# Reading a minibinder's interface with a RidA family protein

The starting design is a 71-residue minibinder that lays two helices against its target, a RidA family protein from Alphaproteobacteria.

Target sequence: MPDDERVKALFTEWGFSDAVVTGDTVYLSGVVAALRPGETDLKLAYTRAMDRLGIILGRAGVTWDDVVEMTTYHTDIPGQMPTFKEVKHLYVKAPFPAWTAIGITRLVPDNGITEIKLVAKLPKKKDGSGTP

Starting binder: HRPLTPAEKKTKFNLQVALLMIFIDLDTLAYKVEQAYKEEGKPELLELLRRVYASMENVVEMYELVKKIYP

This is the structural model for those sequences.
Amino acid sequence: MPDDERVKALFTEWGFSDAVVTGDTVYLSGVVAALRPGETDLKLAYTRAMDRLGIILGRAGVTWDDVVEMTTYHTDIPGQMPTFKEVKHLYVKAPFPAWTAIGITRLVPDNGITEIKLVAKLPKKKDGSGTP
Amino acid sequence: HRPLTPAEKKTKFNLQVALLMIFIDLDTLAYKVEQAYKEEGKPELLELLRRVYASMENVVEMYELVKKIYP
């Protein structure tokens, strides 16, 4: 992986990983949903963030079904939560993770509306160990 | 090196955050091109992937330039 350093350089600079696996637990760094210039449809920002989270989950060997905890940080809960819930339901299915949602003043990017932090559990192996 | 003014500190921070967000978007694009190549096998997608990685390197160079402008 000689080229991995270059494609990770800004993660290294800011000092974070997309995900950290320890034991059977996967801790994801928060992903910011942000509006692009001129964009007013919150669904677009949320969909991009949820898609990015799906990529990170997949790289770690888990899926949305393996998520056990979600924490979300919103800049405007009354204005944002209905749309966030709508988009979230497209990715997060029953049985639902634990969820905490709180209001905050701003995110690192000033066009950020919500930051989404996940914790997931690696699935147990099924390779000839016996019963399901 | 002289201390940055408050306006220069804001400019440095805003530029570095914007470059980080672009870098993350390029990482997402690299993943999508990789998946398309796995699905379709078109050799042109390997060239696209190479160009995405080159763009990520260029973003890192821009980030380092911001550090030189605002030390």

Residues belong to the binder unless marked as the target's. On helix 1, V17, L20, M21, F23 and I24 cover a largely nonpolar patch that includes target L10, F11, W14, V108 and P109, while D27 pairs with target R52 and R59. On helix 2, Y63 hydrogen-bonds to target W14, and E57 and K67 form salt bridges with target R6 and E13, respectively.

All structures and binding outcomes here are computed predictions, not measurements. Each mutant is compared with the parent sequence, the best design so far.

## 1. F13L, Y31I, Y63D, E64K

Do these substitutions give better predicted affinity than the parent sequence has?

Result: No, poorer. On helix 2, D63 loses tyrosine's hydrogen bond to target W14 and puts a negative charge beside target E13. That may outweigh I31's added contact with target R59, though no substitution is tested alone.

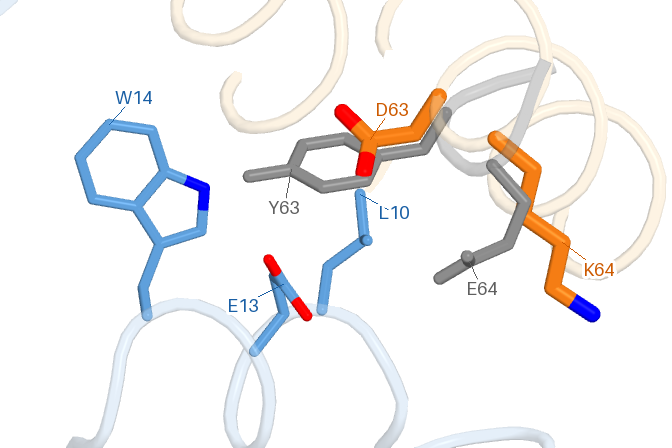
Y63D and E64K near target L10, E13 and W14, with old side chains gray, new ones orange and target residues blue. In every panel, a dashed line is a polar contact in that particular model; the text goes by what most predictions agree on, which may be fewer bonds.

## 2. F13L, L20I, F23H, M56Q

Does modelled binding rise with this mutant?

Result: No, it falls sharply. F23 lies against target V7, K8, L10 and F11. The smaller, polar histidine hydrogen-bonds to the backbone of target V7 but leaves target K8 and F11. Lost nonpolar packing probably contributes, despite I20 reaching target L10.

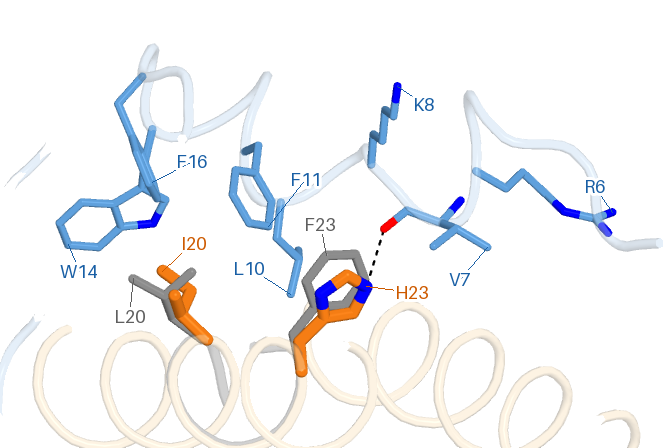
F23H and L20I with target V7, K8, L10, F11 and W14.

## 3. D25T, T28W, Y53I, V59L

Would these substitutions strengthen the predicted grip?

Result: No, they weaken it greatly, and the model cannot place the binder reliably. Bulky tryptophan replacing T28, which hydrogen-bonds to target R52, is one suspect among four.

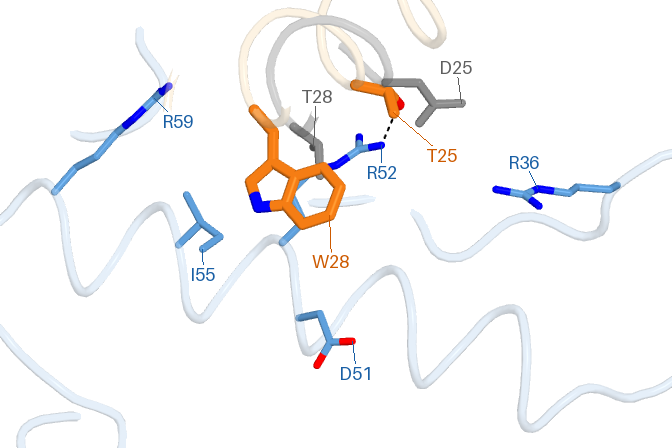
T28W and D25T with target R36, R52 and I55.

## 4. N14K, Y31L, Y53R, E61D

Can this mutant out-bind the parent sequence in the model?

Result: Yes, and it becomes the parent sequence. On helix 2, D61 forms a salt bridge with target R6 that E61 lacks, and R53 adds target P2 to its contact with target V7. On helix 1, L31 touches target I55 and R59, while E34 replaces D27 as target R59's partner. The charge pairing may help, but the credit is shared.

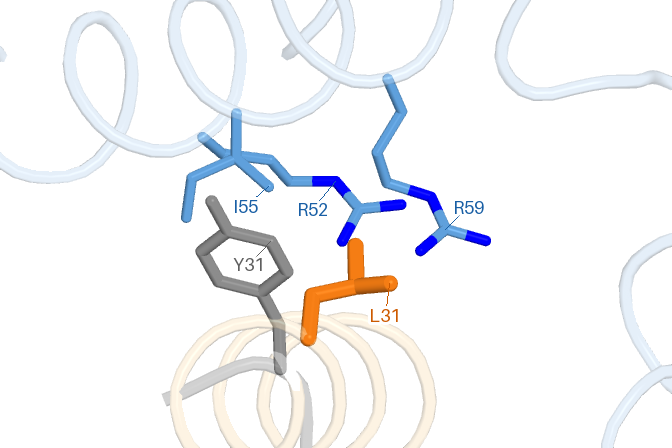
Y31L with target R52, I55 and R59.

## 5. L20V, F23L

Do these substitutions improve or worsen predicted binding?

Result: They worsen it severely, leaving no dependable binding position. Both helix 1 side chains stay nonpolar but shrink, so they may no longer fill the space against target L10, F11 and W14.

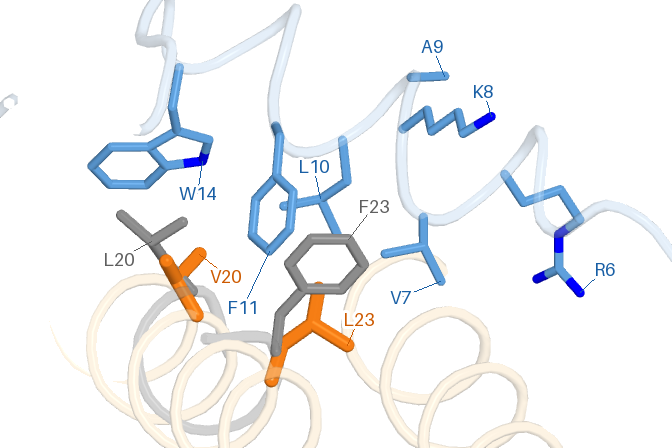
F23L and L20V with target V7, L10, F11 and W14.

## 6. L20F, E44L, E57A, D61K

For predicted binding, is this mutant an upgrade or a downgrade?

Result: A downgrade. F20 extends from target W14 to target L10 and F16, but helix 2 loses both acidic residues beside target R6. Trading D61's salt bridge for a positive lysine plausibly costs more than the ring adds.

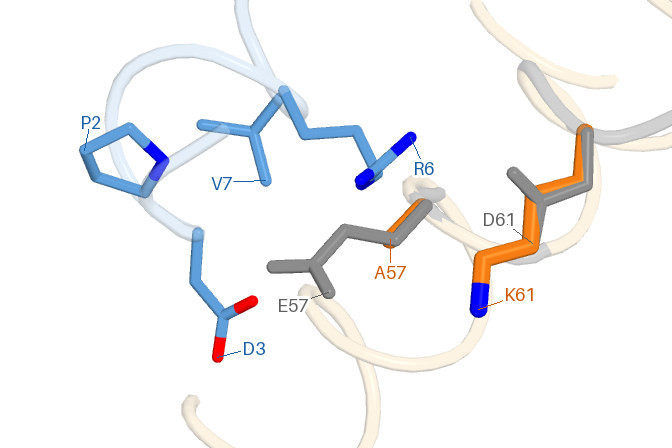
E57A and D61K with target D3, R6 and V7.

## 7. F13M

Does this substitution give better predicted affinity?

Result: No, poorer. F13, on helix 1, only grazes target W14 and V108, and methionine keeps no lasting contact. The rigid ring may matter more than its light touch suggests.

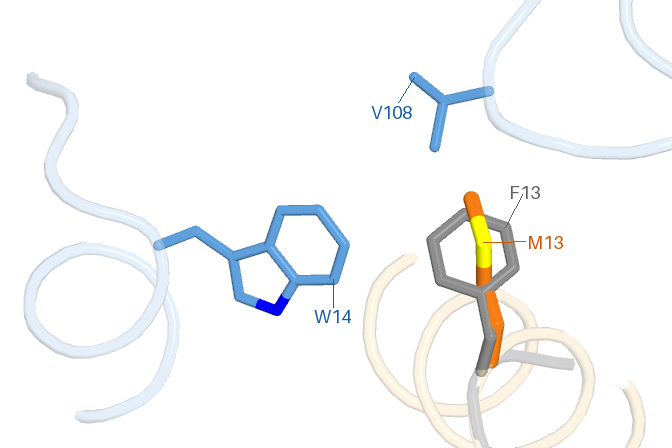
F13M with target W14 and V108.

## 8. F23W

Does modelled binding rise after this substitution?

Result: No, it falls. Tryptophan keeps target K8, L10 and F11 but trades packing against target V7 for a hydrogen bond to its backbone, and D27 loses contact with target F11. The larger ring seems to fit less well.

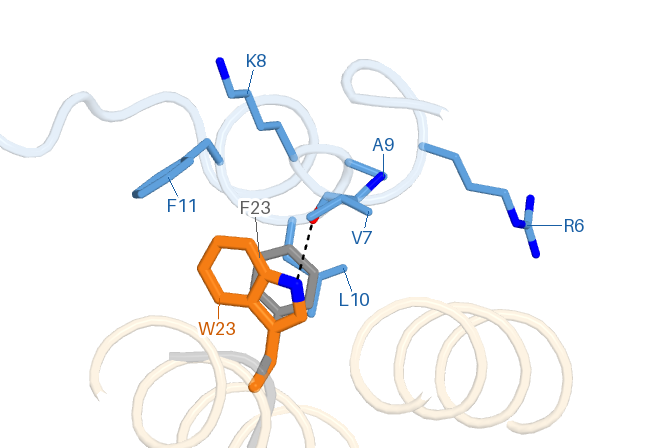
F23W with target V7, K8, L10 and F11.

## 9. I22E, L29K

Would these substitutions strengthen the predicted grip?

Result: Yes, and both are carried forward. Neither helix 1 position steadily touches the target before or after, so contacts do not explain the gain. Charged side chains may suit these spots better than greasy ones.

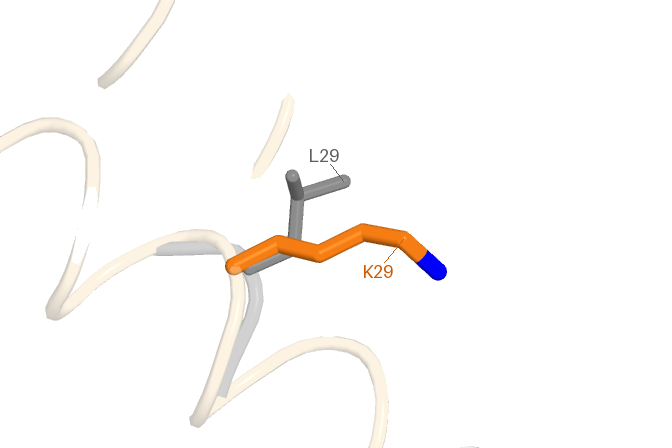
L29K, with no target residue close enough to draw.

## 10. I24R, E57L

Can this mutant out-bind the parent sequence in the model?

Result: No, it falls far short. R24 hydrogen-bonds to the backbone of target V32 but brings positive charge next to target R52. L57 touches target P2, D4 and R6, yet cannot complement the arginine's charge. V17 also loses target W14. Either substitution could be responsible.

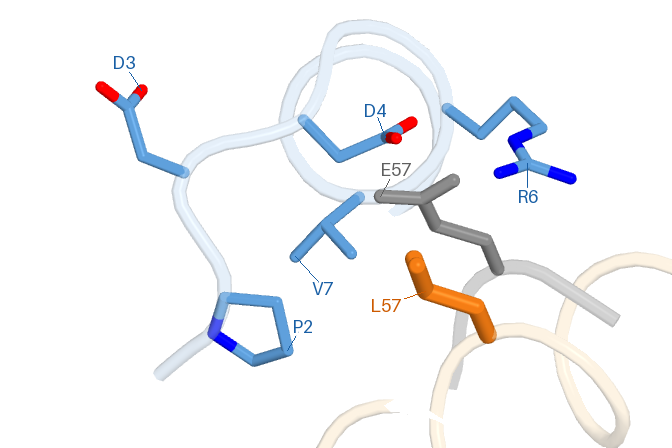
E57L with target P2, D3, D4 and R6.

## 11. V17F

Does this substitution improve or worsen predicted binding?

Result: It worsens it greatly. Phenylalanine meets the same target residues as valine, W14, V108 and P109, but its neighbors shift: F13 settles onto target W14 and V108, and M21 loses target P109. The ring is probably too bulky here.

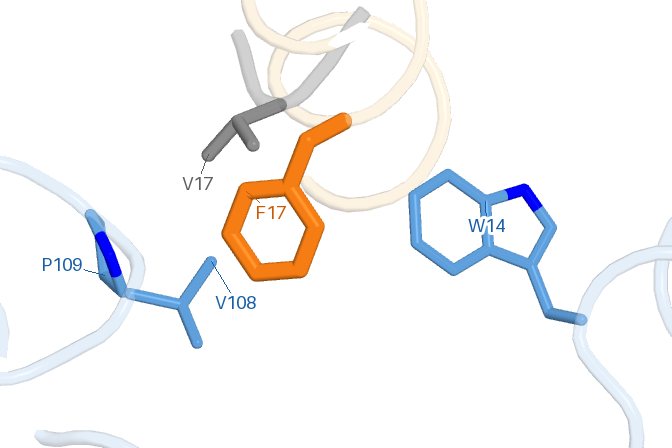
V17F with target W14, V108 and P109.

## 12. V52T

For predicted binding, is this mutant an upgrade or a downgrade?

Result: An upgrade, and the new parent sequence. This helix 2 position gains a hydroxyl but still has no steady target contact. T28 now rests against target R52, while I24 loses a backbone hydrogen bond with that arginine. Any benefit appears indirect.

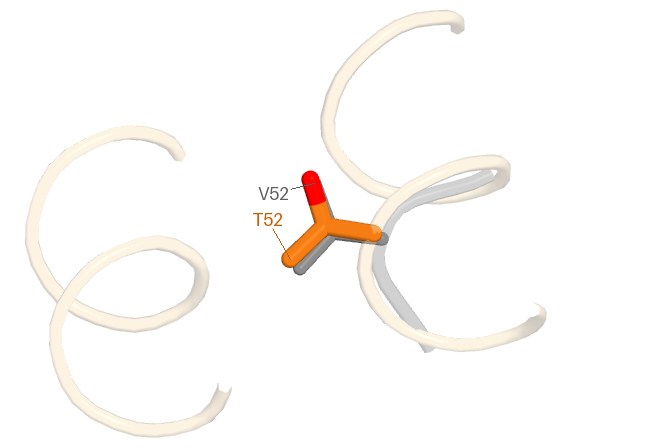
V52T, with no target residue near enough to show.

## 13. F13I, F23Y

Do these substitutions give better predicted affinity?

Result: No, far poorer. Y23 keeps target V7 and F11 but loses target K8 and L10, perhaps because its hydroxyl suits the nonpolar patch badly. I13's contact with target W14 and new polar links elsewhere do not compensate, and either substitution may contribute.

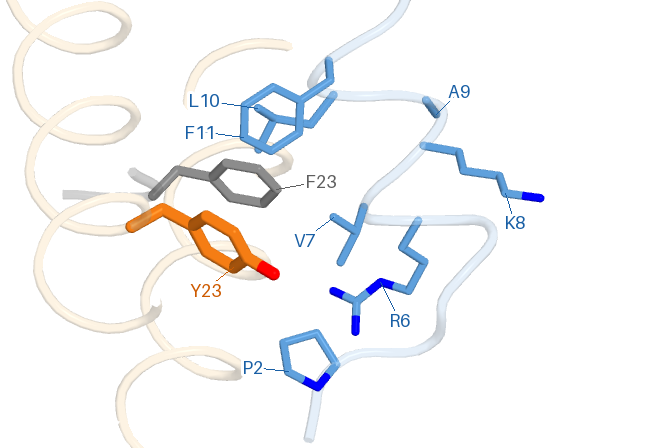
F23Y with target V7, K8, L10 and F11.

## 14. M21F, V60A

Does modelled binding rise with this mutant?

Result: No, it falls. F21 keeps target P109 and adds target V32, but A60 only brushes target R6 and A9, where valine sits snugly. Thinner packing on helix 2 is a possible cause.

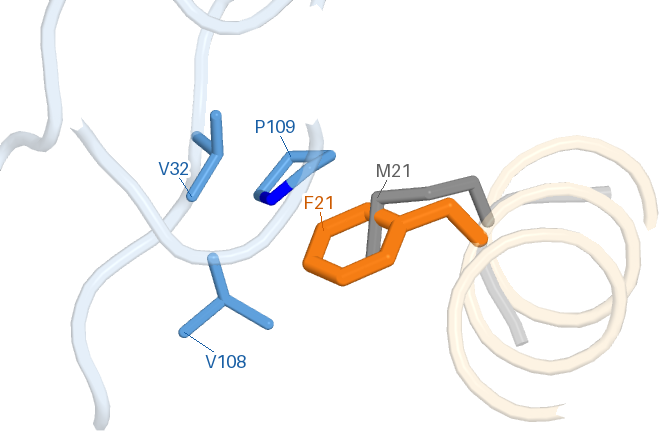
M21F with target V32, V108 and P109.

## 15. V17F, D61E

Would these substitutions strengthen the predicted grip?

Result: No, they weaken it drastically, and the binder's placement becomes uncertain. V17F alone already does badly, so little can be inferred about lengthening the acid that pairs with target R6.

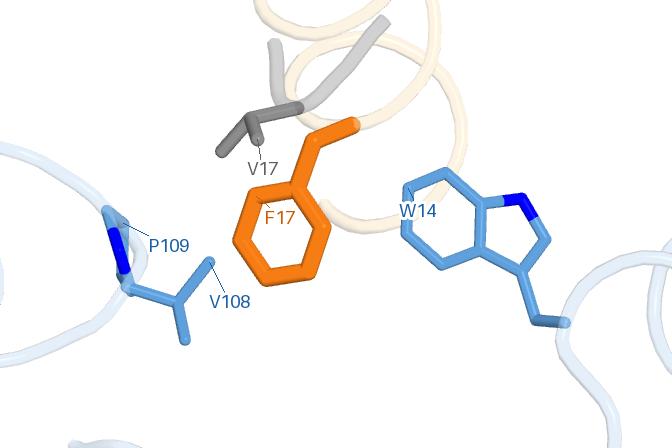
V17F beside target W14, V108 and P109.

## 16. F13E, D25N, L31A, Y63V

Can this mutant out-bind the parent sequence in the model?

Result: No, it falls far short, with no trustworthy arrangement of the complex. It removes both rings near target W14 and trims the leucine against target I55 and R59. These losses may add up.

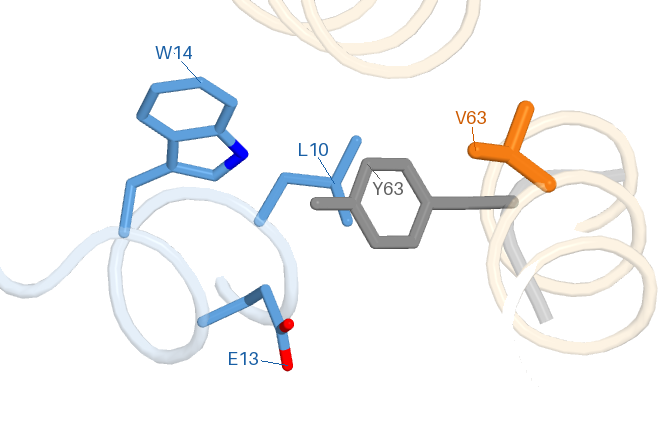
Y63V near target L10, E13 and W14, with the mutant laid onto the parent's pose.

## What this target wants

The best design is mutant 12, which carries N14K, I22E, L29K, Y31L, V52T, Y53R and E61D. It is predicted to bind far better than the start, with a confidently modelled interface.

Final binder: HRPLTPAEKKTKFKLQVALLMEFIDLDTKALKVEQAYKEEGKPELLELLRRTRASMENVVDMYELVKKIYP

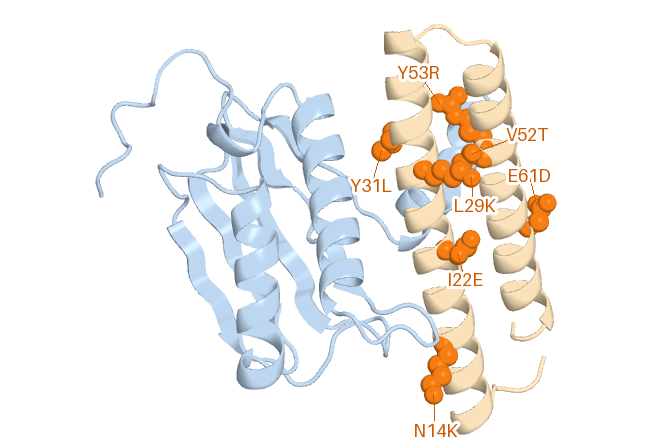
The final complex, with the target pale blue, the binder pale orange and side chains that differ from the start as orange spheres.

The predictions favor a closely fitted nonpolar center on helix 1: compact V17 against target W14, V108 and P109, F23 against target V7, K8, L10 and F11, and F13 at the edge. Single substitutions support these three choices. Evidence for keeping L20, M21, I24, L31, V60 and Y63 comes only from combined changes.

Around that center, the favored design matches charges: D27 with target R52, E34 with target R59, E57 and D61 with target R6, K32 with target D51, and K67 with target E13. T28 and Y63 supply hydrogen bonds. Away from the interface, the predictions favor polar residues at 52 and, as a pair, 22 and 29.

They argue against a bulky ring at 17, replacing F13 or F23, and, less directly, placing like charges beside target R6, E13 or R52. Extra contacts alone do not guarantee better predicted binding.